Substitutions in a minibinder against Streptomyces AhpD

The target is the alkyl hydroperoxide reductase AhpD from Streptomyces.

Target sequence: MPADLSARTADAVALLKESPETLNGFLKLSEIFESTTLDPHSRETVILTVAARNQCHLCVDMHEAKMAALGPAPDPERLDAVRTFTLQVLAASGAVGDADLAAFEKAGYTRRNALEVVLGIGTYTVSTFANRLTRAA

Starting binder sequence: DEEKEQLLRALDFQISLFEFMLKRVDSDNARKALEEAIKKLKSLKKEVEESDDYDARRIYHDIHMTMKRVPIALKKNGEKDSLYMLIFLR

Modelled complex:
């Protein structure tokens, strides 16, 4: 696998410097996502779901480690629900059906959380696509 | 131990990134902050490698706090380009 992770990181930064707006936008969005009402386990689940779907291996490795450090989730079925909802949003390009939204809410999430999942998808699509575009992943 | 291997990979990645950044910062204060961060991360890595019973939650908390200090120091010392290198860690 990568023999020089530092060089790939530099390549990604060099390309992203061509658009400081892209980098700054991601940094602001990630700060906002971290301040949402989703709990830390749910936030990492959204990120991991996006990273895996977008095949950013580096992102998956990093966020699996962050998830492990949070310790056991108090309600793992709830995390399955937010992972499923994240995939539903991605598959439907946001046009999630009423039954799927209802299932997400029944698992203990709010409509506010549904919008926050959308925010997480957007935020981490920026970083995962940028990493894939620069071949850092 | 899958959790241990994931933690070591995260530490190795973070150390490598900060060592790369260390070669590119201009400010002495930013350099010192990176050196302190690298030293701390290497100490945490050694603890994980040498312990059968390390406290993963404390280790990740210490990693998190170390990682938070670096962007603050870079921003305070005008190292705007080096902040761009952190996108992989978000």
């Amino acid at each position: 696998m990568p023999a020089d992770l530092s060089a790939r990181t530099a390549d990604a930064v060099a390309l992203l410097k061509e658009s400081p707006e892209t980098l700054n936008g991601f940094l602001k969005l990630s700060e906002i996502f971290e301040s949402t009402t989703l709990d830390p386990h749910s936030r990492e689940t959204v990120i991991l779901t996006v990273a895996a779907r977008n095949q950013c291996h580096l992102c998956v490795d990093m966020h699996e480690a962050k998830m492990a450090a949070l310790g056991p989730a108090p309600d793992p079925e709830r995390l399955d629900a937010v992972r499923t909802f994240t995939l539903q949003v991605l598959a439907a390009s946001g046009a999630v059906g009423d039954a799927d939204l209802a299932a997400f809410e029944k698992a203990g999430y709010t409509r506010r959380n549904a919008l926050e999942v959308v925010l997480g998808i957007g935020t981490y699509t920026v970083s995962t696509f940028a990493n894939r575009l620069t071949r850092a992943a | 131990d899958e959790e241990k291997e994931q933690l070591l990979r995260a530490l190795d990645f973070q150390i490598s990134l900060f060592e790369f950044m260390l070669k590119r910062v201009d400010s002495d204060n930013a350099r010192k902050a990176l050196e302190e961060a690298i030293k701390k991360l290497k100490s945490l890595k050694k603890e994980v490698e040498e312990s059968d019973d390390y406290d993963a939650r404390r280790i990740y908390h210490d990693i998190h706090m170390t990682m938070k200090r670096v962007p603050i120091a870079l921003k305070k010392n005008g190292e705007k380009d080096s902040l761009y290198m952190l996108i992989f860690l978000r």

All the structures and outcomes that follow are computed predictions, and none has been checked by experiment.

1. D12N/F88Y ranks lower than the starting design, which remains our reference. Before the change, binder Asp12 has no lasting contact with the target, and binder Phe88, in helix 4, rests against target Asn131. The mutant cannot be placed reliably on the target, so we cannot say which substitution is responsible.

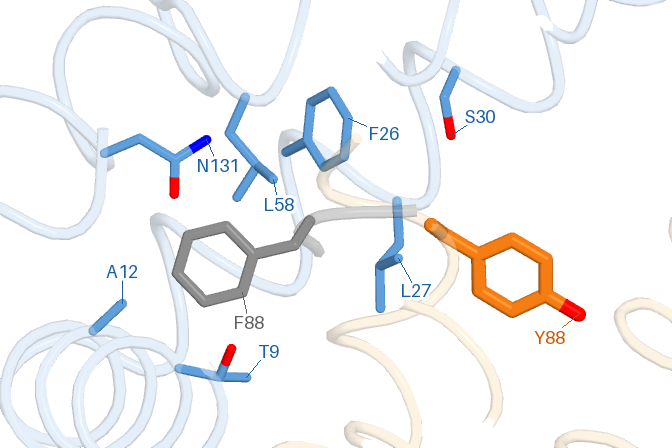
F88Y is overlaid on the reference pose near target Phe26, Leu27 and Asn131, with the old side chain in gray, the new one in orange and target residues in blue. Here and below, any dashes link polar atoms that lie close in one sampled model; the text counts only contacts that most of the models share.

2. S16N/Y84E/L89S ranks higher and becomes the reference. In helix 4 of the binder, Tyr84 lies against target Lys17 and Leu23; its replacement, Glu84, forms a salt bridge with that lysine and touches Leu23 and Leu27. The binder's new Asn16 and Ser89 make only light contacts. The charge pair is a plausible benefit, but three residues change and the whole binder shifts, so the credit cannot be assigned.

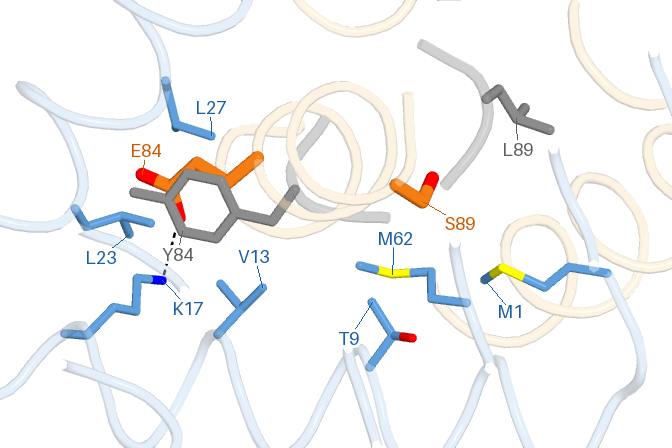
Y84E and L89S are shown with the old binder overlaid on the new pose, near target Met1, Lys17, Leu23 and Met62.

3. F13V/D81W ranks far lower, and we discard it. In the reference, binder Phe13 reaches from helix 1 to target Met1, Ala65, Lys66 and Ala69, while binder Asp81 pairs with target Lys17. The mutant has no reliable pose. Valine has much less reach than phenylalanine and tryptophan has no charge to offer the lysine, so either loss could matter.

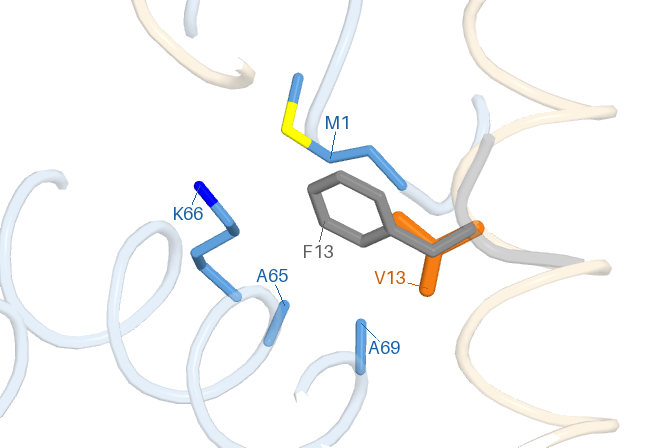
F13V is overlaid on the reference pose beside target Met1, Ala65, Lys66 and Ala69.

4. F13Y is expected to help, and we keep it. The binder's ring still touches target Ala65, but trades Met1, Lys66 and Ala69 for Leu5, and a backbone hydrogen bond to Met1 disappears. The ring may sit more comfortably this way, although the contacts offer no clear explanation for the gain.

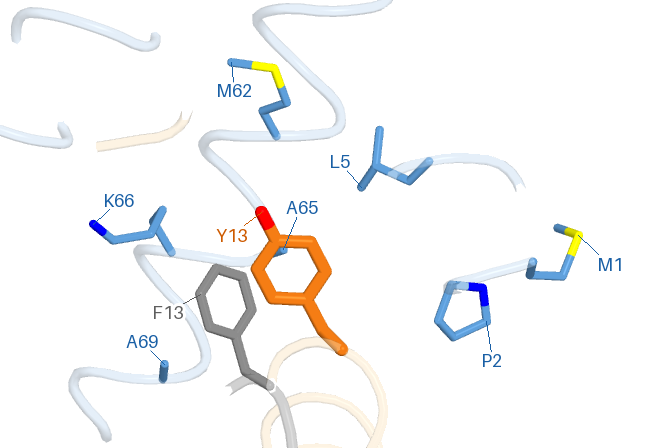
F13Y is seen among target Met1, Leu5, Ala65, Lys66 and Ala69.

5. F88Y, now on its own, ranks higher and joins the reference. Binder Phe88 by this point occupies a largely hydrophobic pocket of target Thr9, Ala12, Val13, Leu16, Phe26 and Met62. Tyrosine keeps all of these neighbors and adds a hydrogen bond to target Asn131, the likely source of the gain. Mutant 1 carried the same substitution, but together with D12N and in a different background.

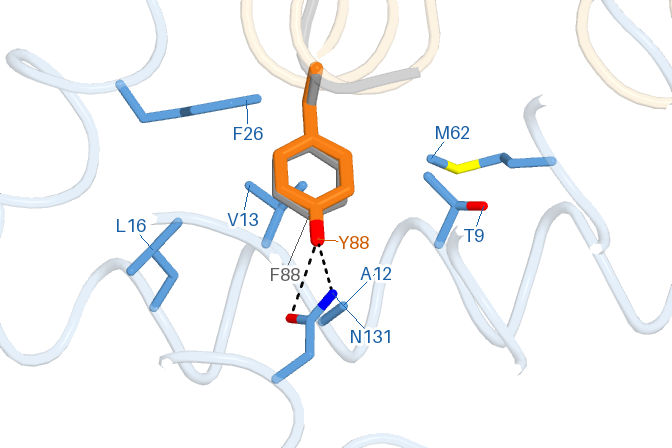
F88Y is shown with target Val13, Leu16, Phe26, Met62 and Asn131.

6. With A10G/Q14Y the design ranks higher again, giving a new reference. Binder Ala10 sits against target Ala68 and Ala69, whereas glycine only grazes this surface. One helical turn along, binder Gln14 has no regular partner, but Tyr14 reaches target Ala69. Perhaps glycine makes room while the ring covers the small methyl group, though this mutant cannot separate the two effects.

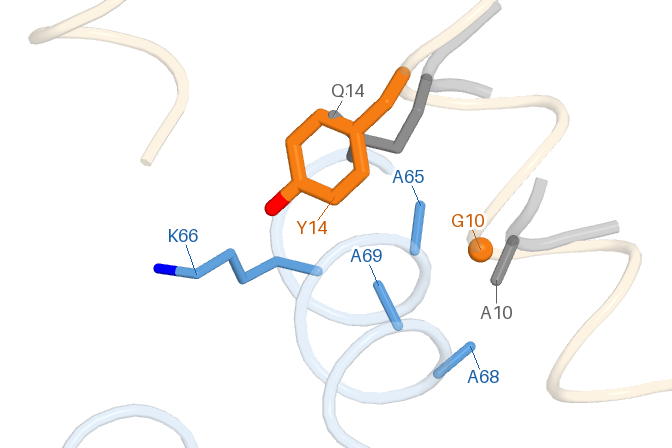
A10G and Q14Y appear opposite target Ala65, Lys66, Ala68 and Ala69.

7. I87E is expected to help and is carried forward. Binder Ile87 leans on target Leu27 and Glu31, while glutamate just brushes Leu27 and Ser30. Elsewhere, binder Tyr13 gains contact with target Lys66, and the backbone of binder Ser89 forms a hydrogen bond to the same lysine. The benefit may come from this resettling, since the glutamate itself does little at the interface.

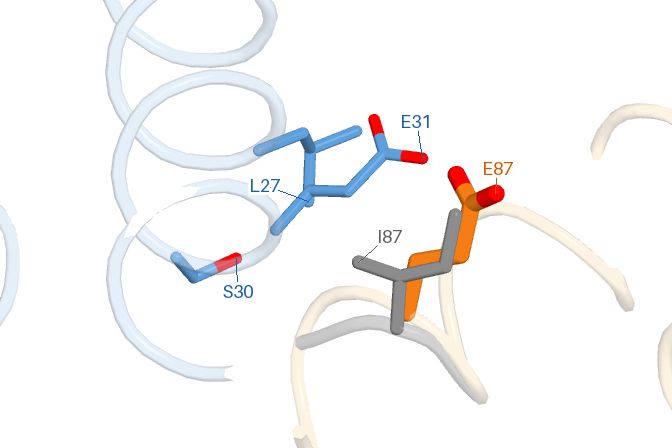
I87E is shown next to target Leu27, Ser30 and Glu31.

8. Y14E ranks lower, so Tyr14 stays in the binder. The glutamate makes a salt bridge with target Lys66, but the ring's contact with Ala69 is gone, as are the hydrogen bonds from Lys66 to the backbone of binder Ser89 and Arg90. The new charge pair seems to draw the lysine away from partners it already has.

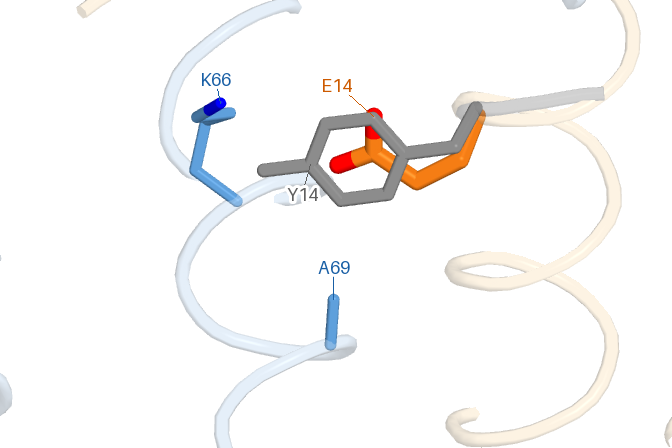
Y14E is shown with target Lys66 and Ala69.

9. G10V is expected to hurt badly and is dropped. Where binder Gly10 skims target Ala65, Ala68 and Ala69, valine presses on the last two, and binder Tyr13 loses touch with target Lys66. A branched side chain probably props the two helices apart, so more contact at one position can mean a poorer fit overall.

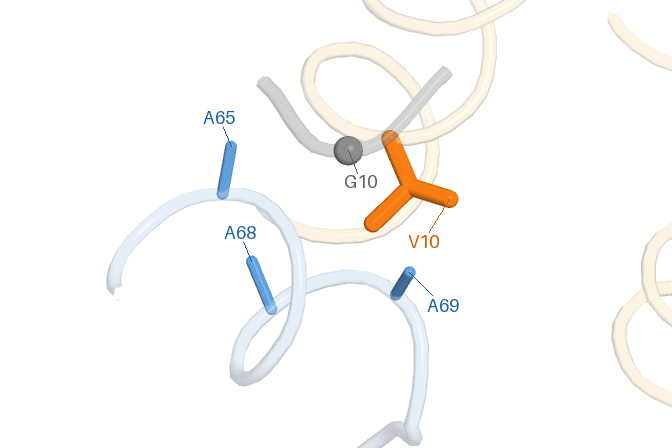
G10V faces target Ala65, Ala68 and Ala69.

10. L7A/K40I ranks higher and takes over as the reference. Neither binder position, one in helix 1 and one in helix 2, has a sustained contact with the target before or after, and binder Glu3 loses its contact with target Pro72. The interface does not account for this result; an effect on the binder's own fold is one possibility.

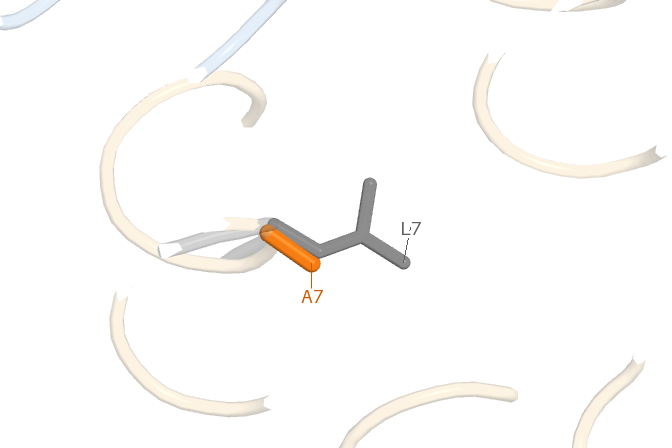
L7A is shown with no target residue near enough to draw.

11. Y13F leaves the ranking essentially unchanged, and we retain tyrosine. Both binder rings lie against target Leu5, Met62, Ala65 and Lys66. Although tyrosine was favored in mutant 4, in this background the ring appears to do the work and the hydroxyl seems dispensable.

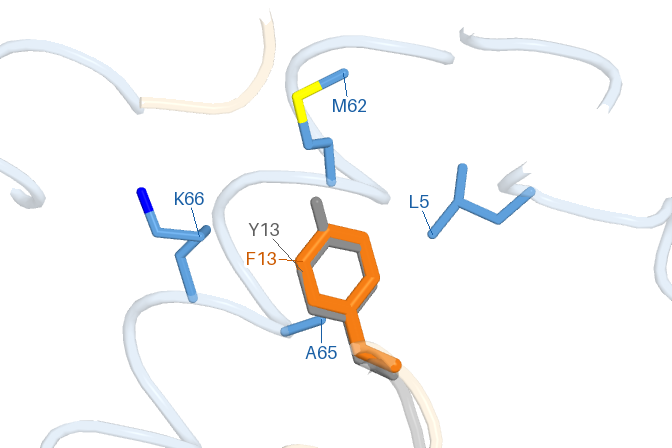
Y13F sits among target Leu5, Met62, Ala65 and Lys66.

12. R9K/N16S/Y88F ranks about level with the reference, which stands. Binder Lys9 preserves the salt bridge that arginine makes with target Glu64. Binder Ser16 stays near target Pro2 and Ala3, as asparagine does, and adds hydrogen bonds to their backbone. Binder Phe88 fills the same pocket as tyrosine without the bond to target Asn131. Gains and losses may cancel here, or each may simply be small.

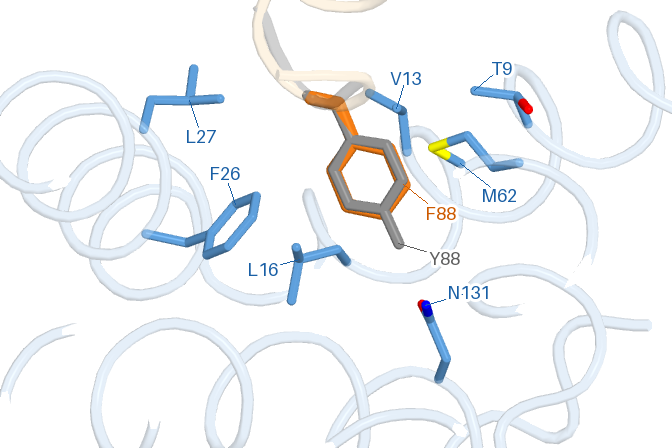
Y88F is shown with target Val13, Leu16, Phe26, Met62 and Asn131.

13. G10S/Y13M/Y88Q ranks far lower and is set aside. No dependable pose emerges, so there are no new contacts to examine. The binder loses the ring against target Leu5 and Met62 and the ring in the pocket around target Phe26, while gaining a side chain at the tight position 10. Any of these could contribute.

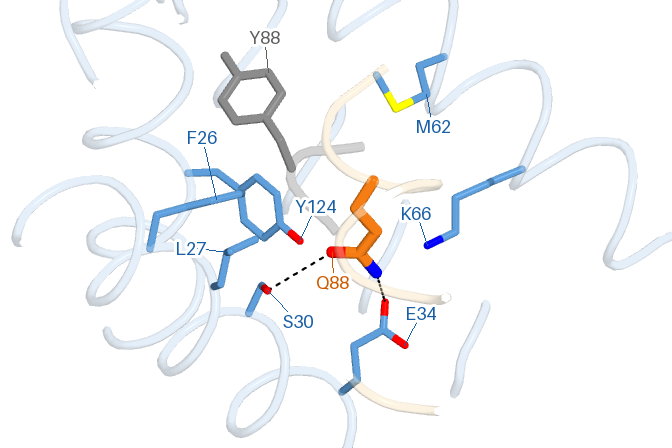
Y88Q is shown near target Phe26, Leu27, Met62 and Tyr124.

14. E3R/R9Q/R90N is expected to make little difference, and the reference is unchanged. Binder position 3 has no stable contact either way, and Gln9 gives up the salt bridge to target Glu64. At the binder's tail, Arg90 pairs with target Glu34 and hydrogen-bonds to Leu27, Ser30 and Tyr124; asparagine makes only backbone bonds, to target His63 and Tyr124. Both arginine salt bridges thus look less important than the structure suggests.

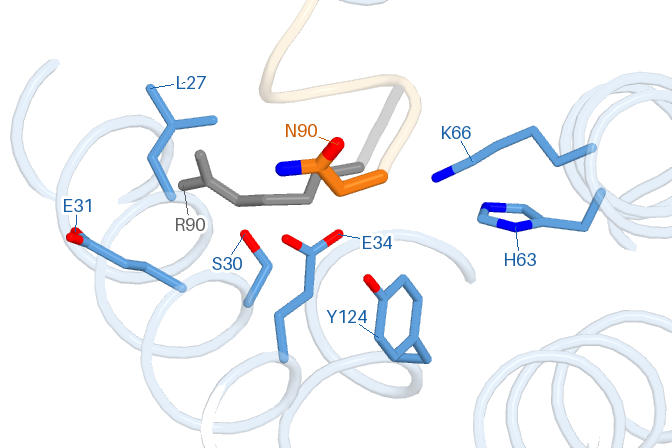
R90N is shown with target Leu27, Ser30, Glu34, His63 and Tyr124.

15. N16D/Y60R/R90Y is expected to hurt considerably, and we reject it. Binder Asp16 has only a faint hold where asparagine rests on target Pro2 and Ala3. In helix 3, binder Tyr60 spans target Ala69, Leu70, Gly71 and Pro72, but arginine reaches only Leu70. Binder Tyr90 replaces the arginine's network with a backbone bond to target Lys66. Since mutant 14 tolerates losing Arg90, suspicion falls on the other substitutions or on the bulk of the new ring.

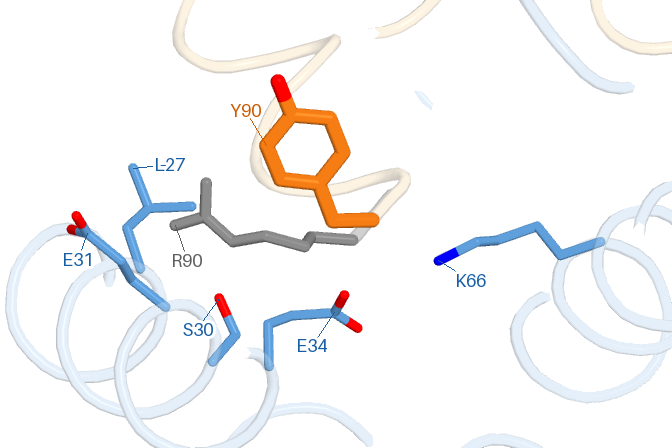
R90Y is shown with target Leu27, Ser30, Glu31, Glu34 and Lys66.

16. E84H/Y88W ranks lower and is not adopted. Binder His84 touches target Leu23 but forfeits the salt bridge to Lys17. Binder Trp88 keeps a hydrogen bond to target Asn131, yet moves away from Thr9, Ala12 and Met62 toward Leu23, Ser127 and Ala130. The larger ring may fit the pocket less well, the missing charge may be the cost, or both.

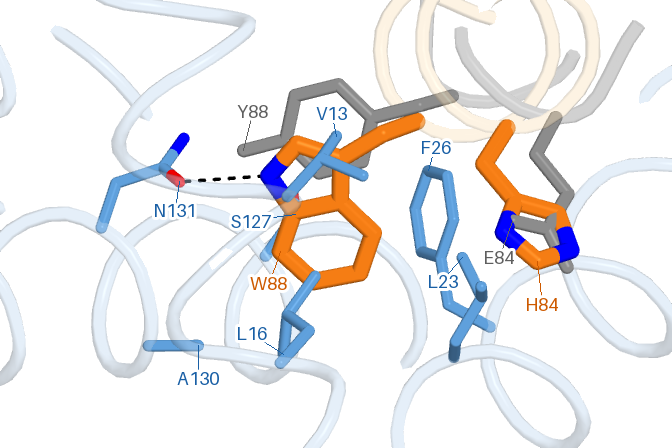
Y88W and E84H are shown with target Val13, Leu23, Phe26, Ser127 and Asn131.

17. F20T/Y88V/S89H ranks much lower, leaving the reference in place. Binder Phe20 covers target Ser6, Ala7 and Ala10, while threonine reaches only Ser6. Binder Val88 retains just Val13 and Phe26 of the target pocket and cannot bond to Asn131. Binder His89 keeps the backbone bond to target Lys66 and adds contact with Met62, apparently too little to offset the loss of two rings.

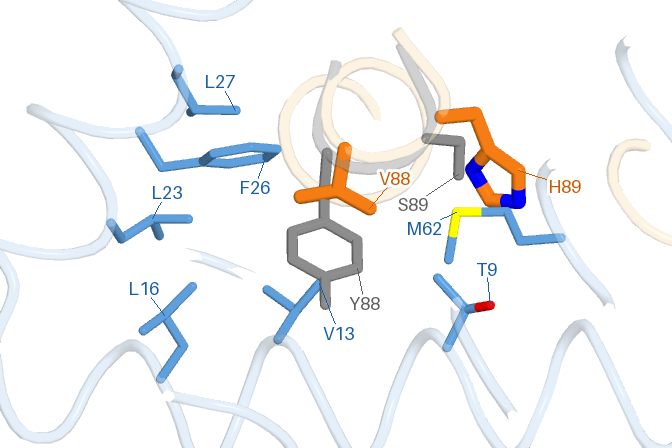
Y88V and S89H are shown with target Thr9, Val13, Phe26 and Met62.

18. Y13Q/Y14T is expected to hurt severely, so we keep both tyrosines. Binder Gln13 holds on to target Ala65 but loses Leu5, Met62 and Lys66, and binder Thr14 no longer reaches target Ala69. Neighboring contacts go too, including that of binder Tyr60 with the same alanine. These smaller polar side chains probably leave the patch poorly covered.

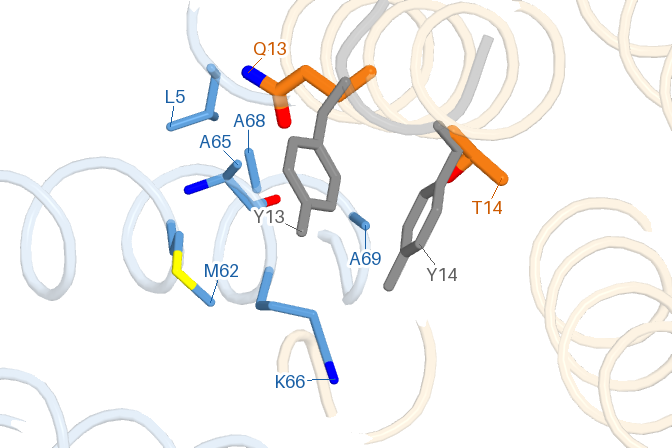
Y13Q and Y14T are shown with target Leu5, Met62, Ala65, Lys66 and Ala69.

The best design overall is mutant 10, which ranks far higher than the start and has a confidently predicted interface. It carries L7A/A10G/F13Y/Q14Y/S16N/K40I/Y84E/I87E/F88Y/L89S.

Final binder sequence: DEEKEQALRGLDYYINLFEFMLKRVDSDNARKALEEAIKILKSLKKEVEESDDYDARRIYHDIHMTMKRVPIALKKNGEKDSLEMLEYSR

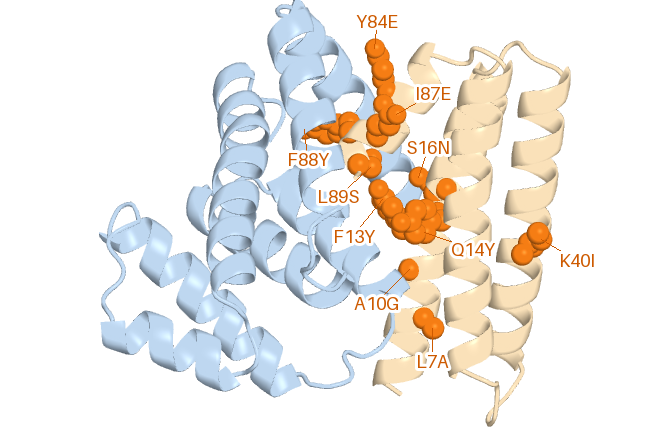
The final complex has the target in pale blue and the binder in pale orange, with side chains that differ from the start as orange spheres.

So what does this target want? The predictions favor aromatic rings on binder helices 1 and 4. Position 88 suits tyrosine, with phenylalanine close behind, filling the pocket around target Val13, Leu16 and Phe26 within reach of Asn131. Position 13 takes either ring against target Leu5 and Met62, and position 14 favors tyrosine over target Ala69. Binder Phe20 and Tyr60 extend this coverage, though neither is tested alone.

Around the rings, the predictions favor a very small residue at binder position 10, acidic residues at 81 and 84 facing target Lys17, and glutamate over isoleucine at 87. The arginines at binder positions 9 and 90 appear more negotiable. They argue against a branched side chain at 10, against a glutamate at 14 that may compete for target Lys66, and against exchanging the central rings for small or polar side chains.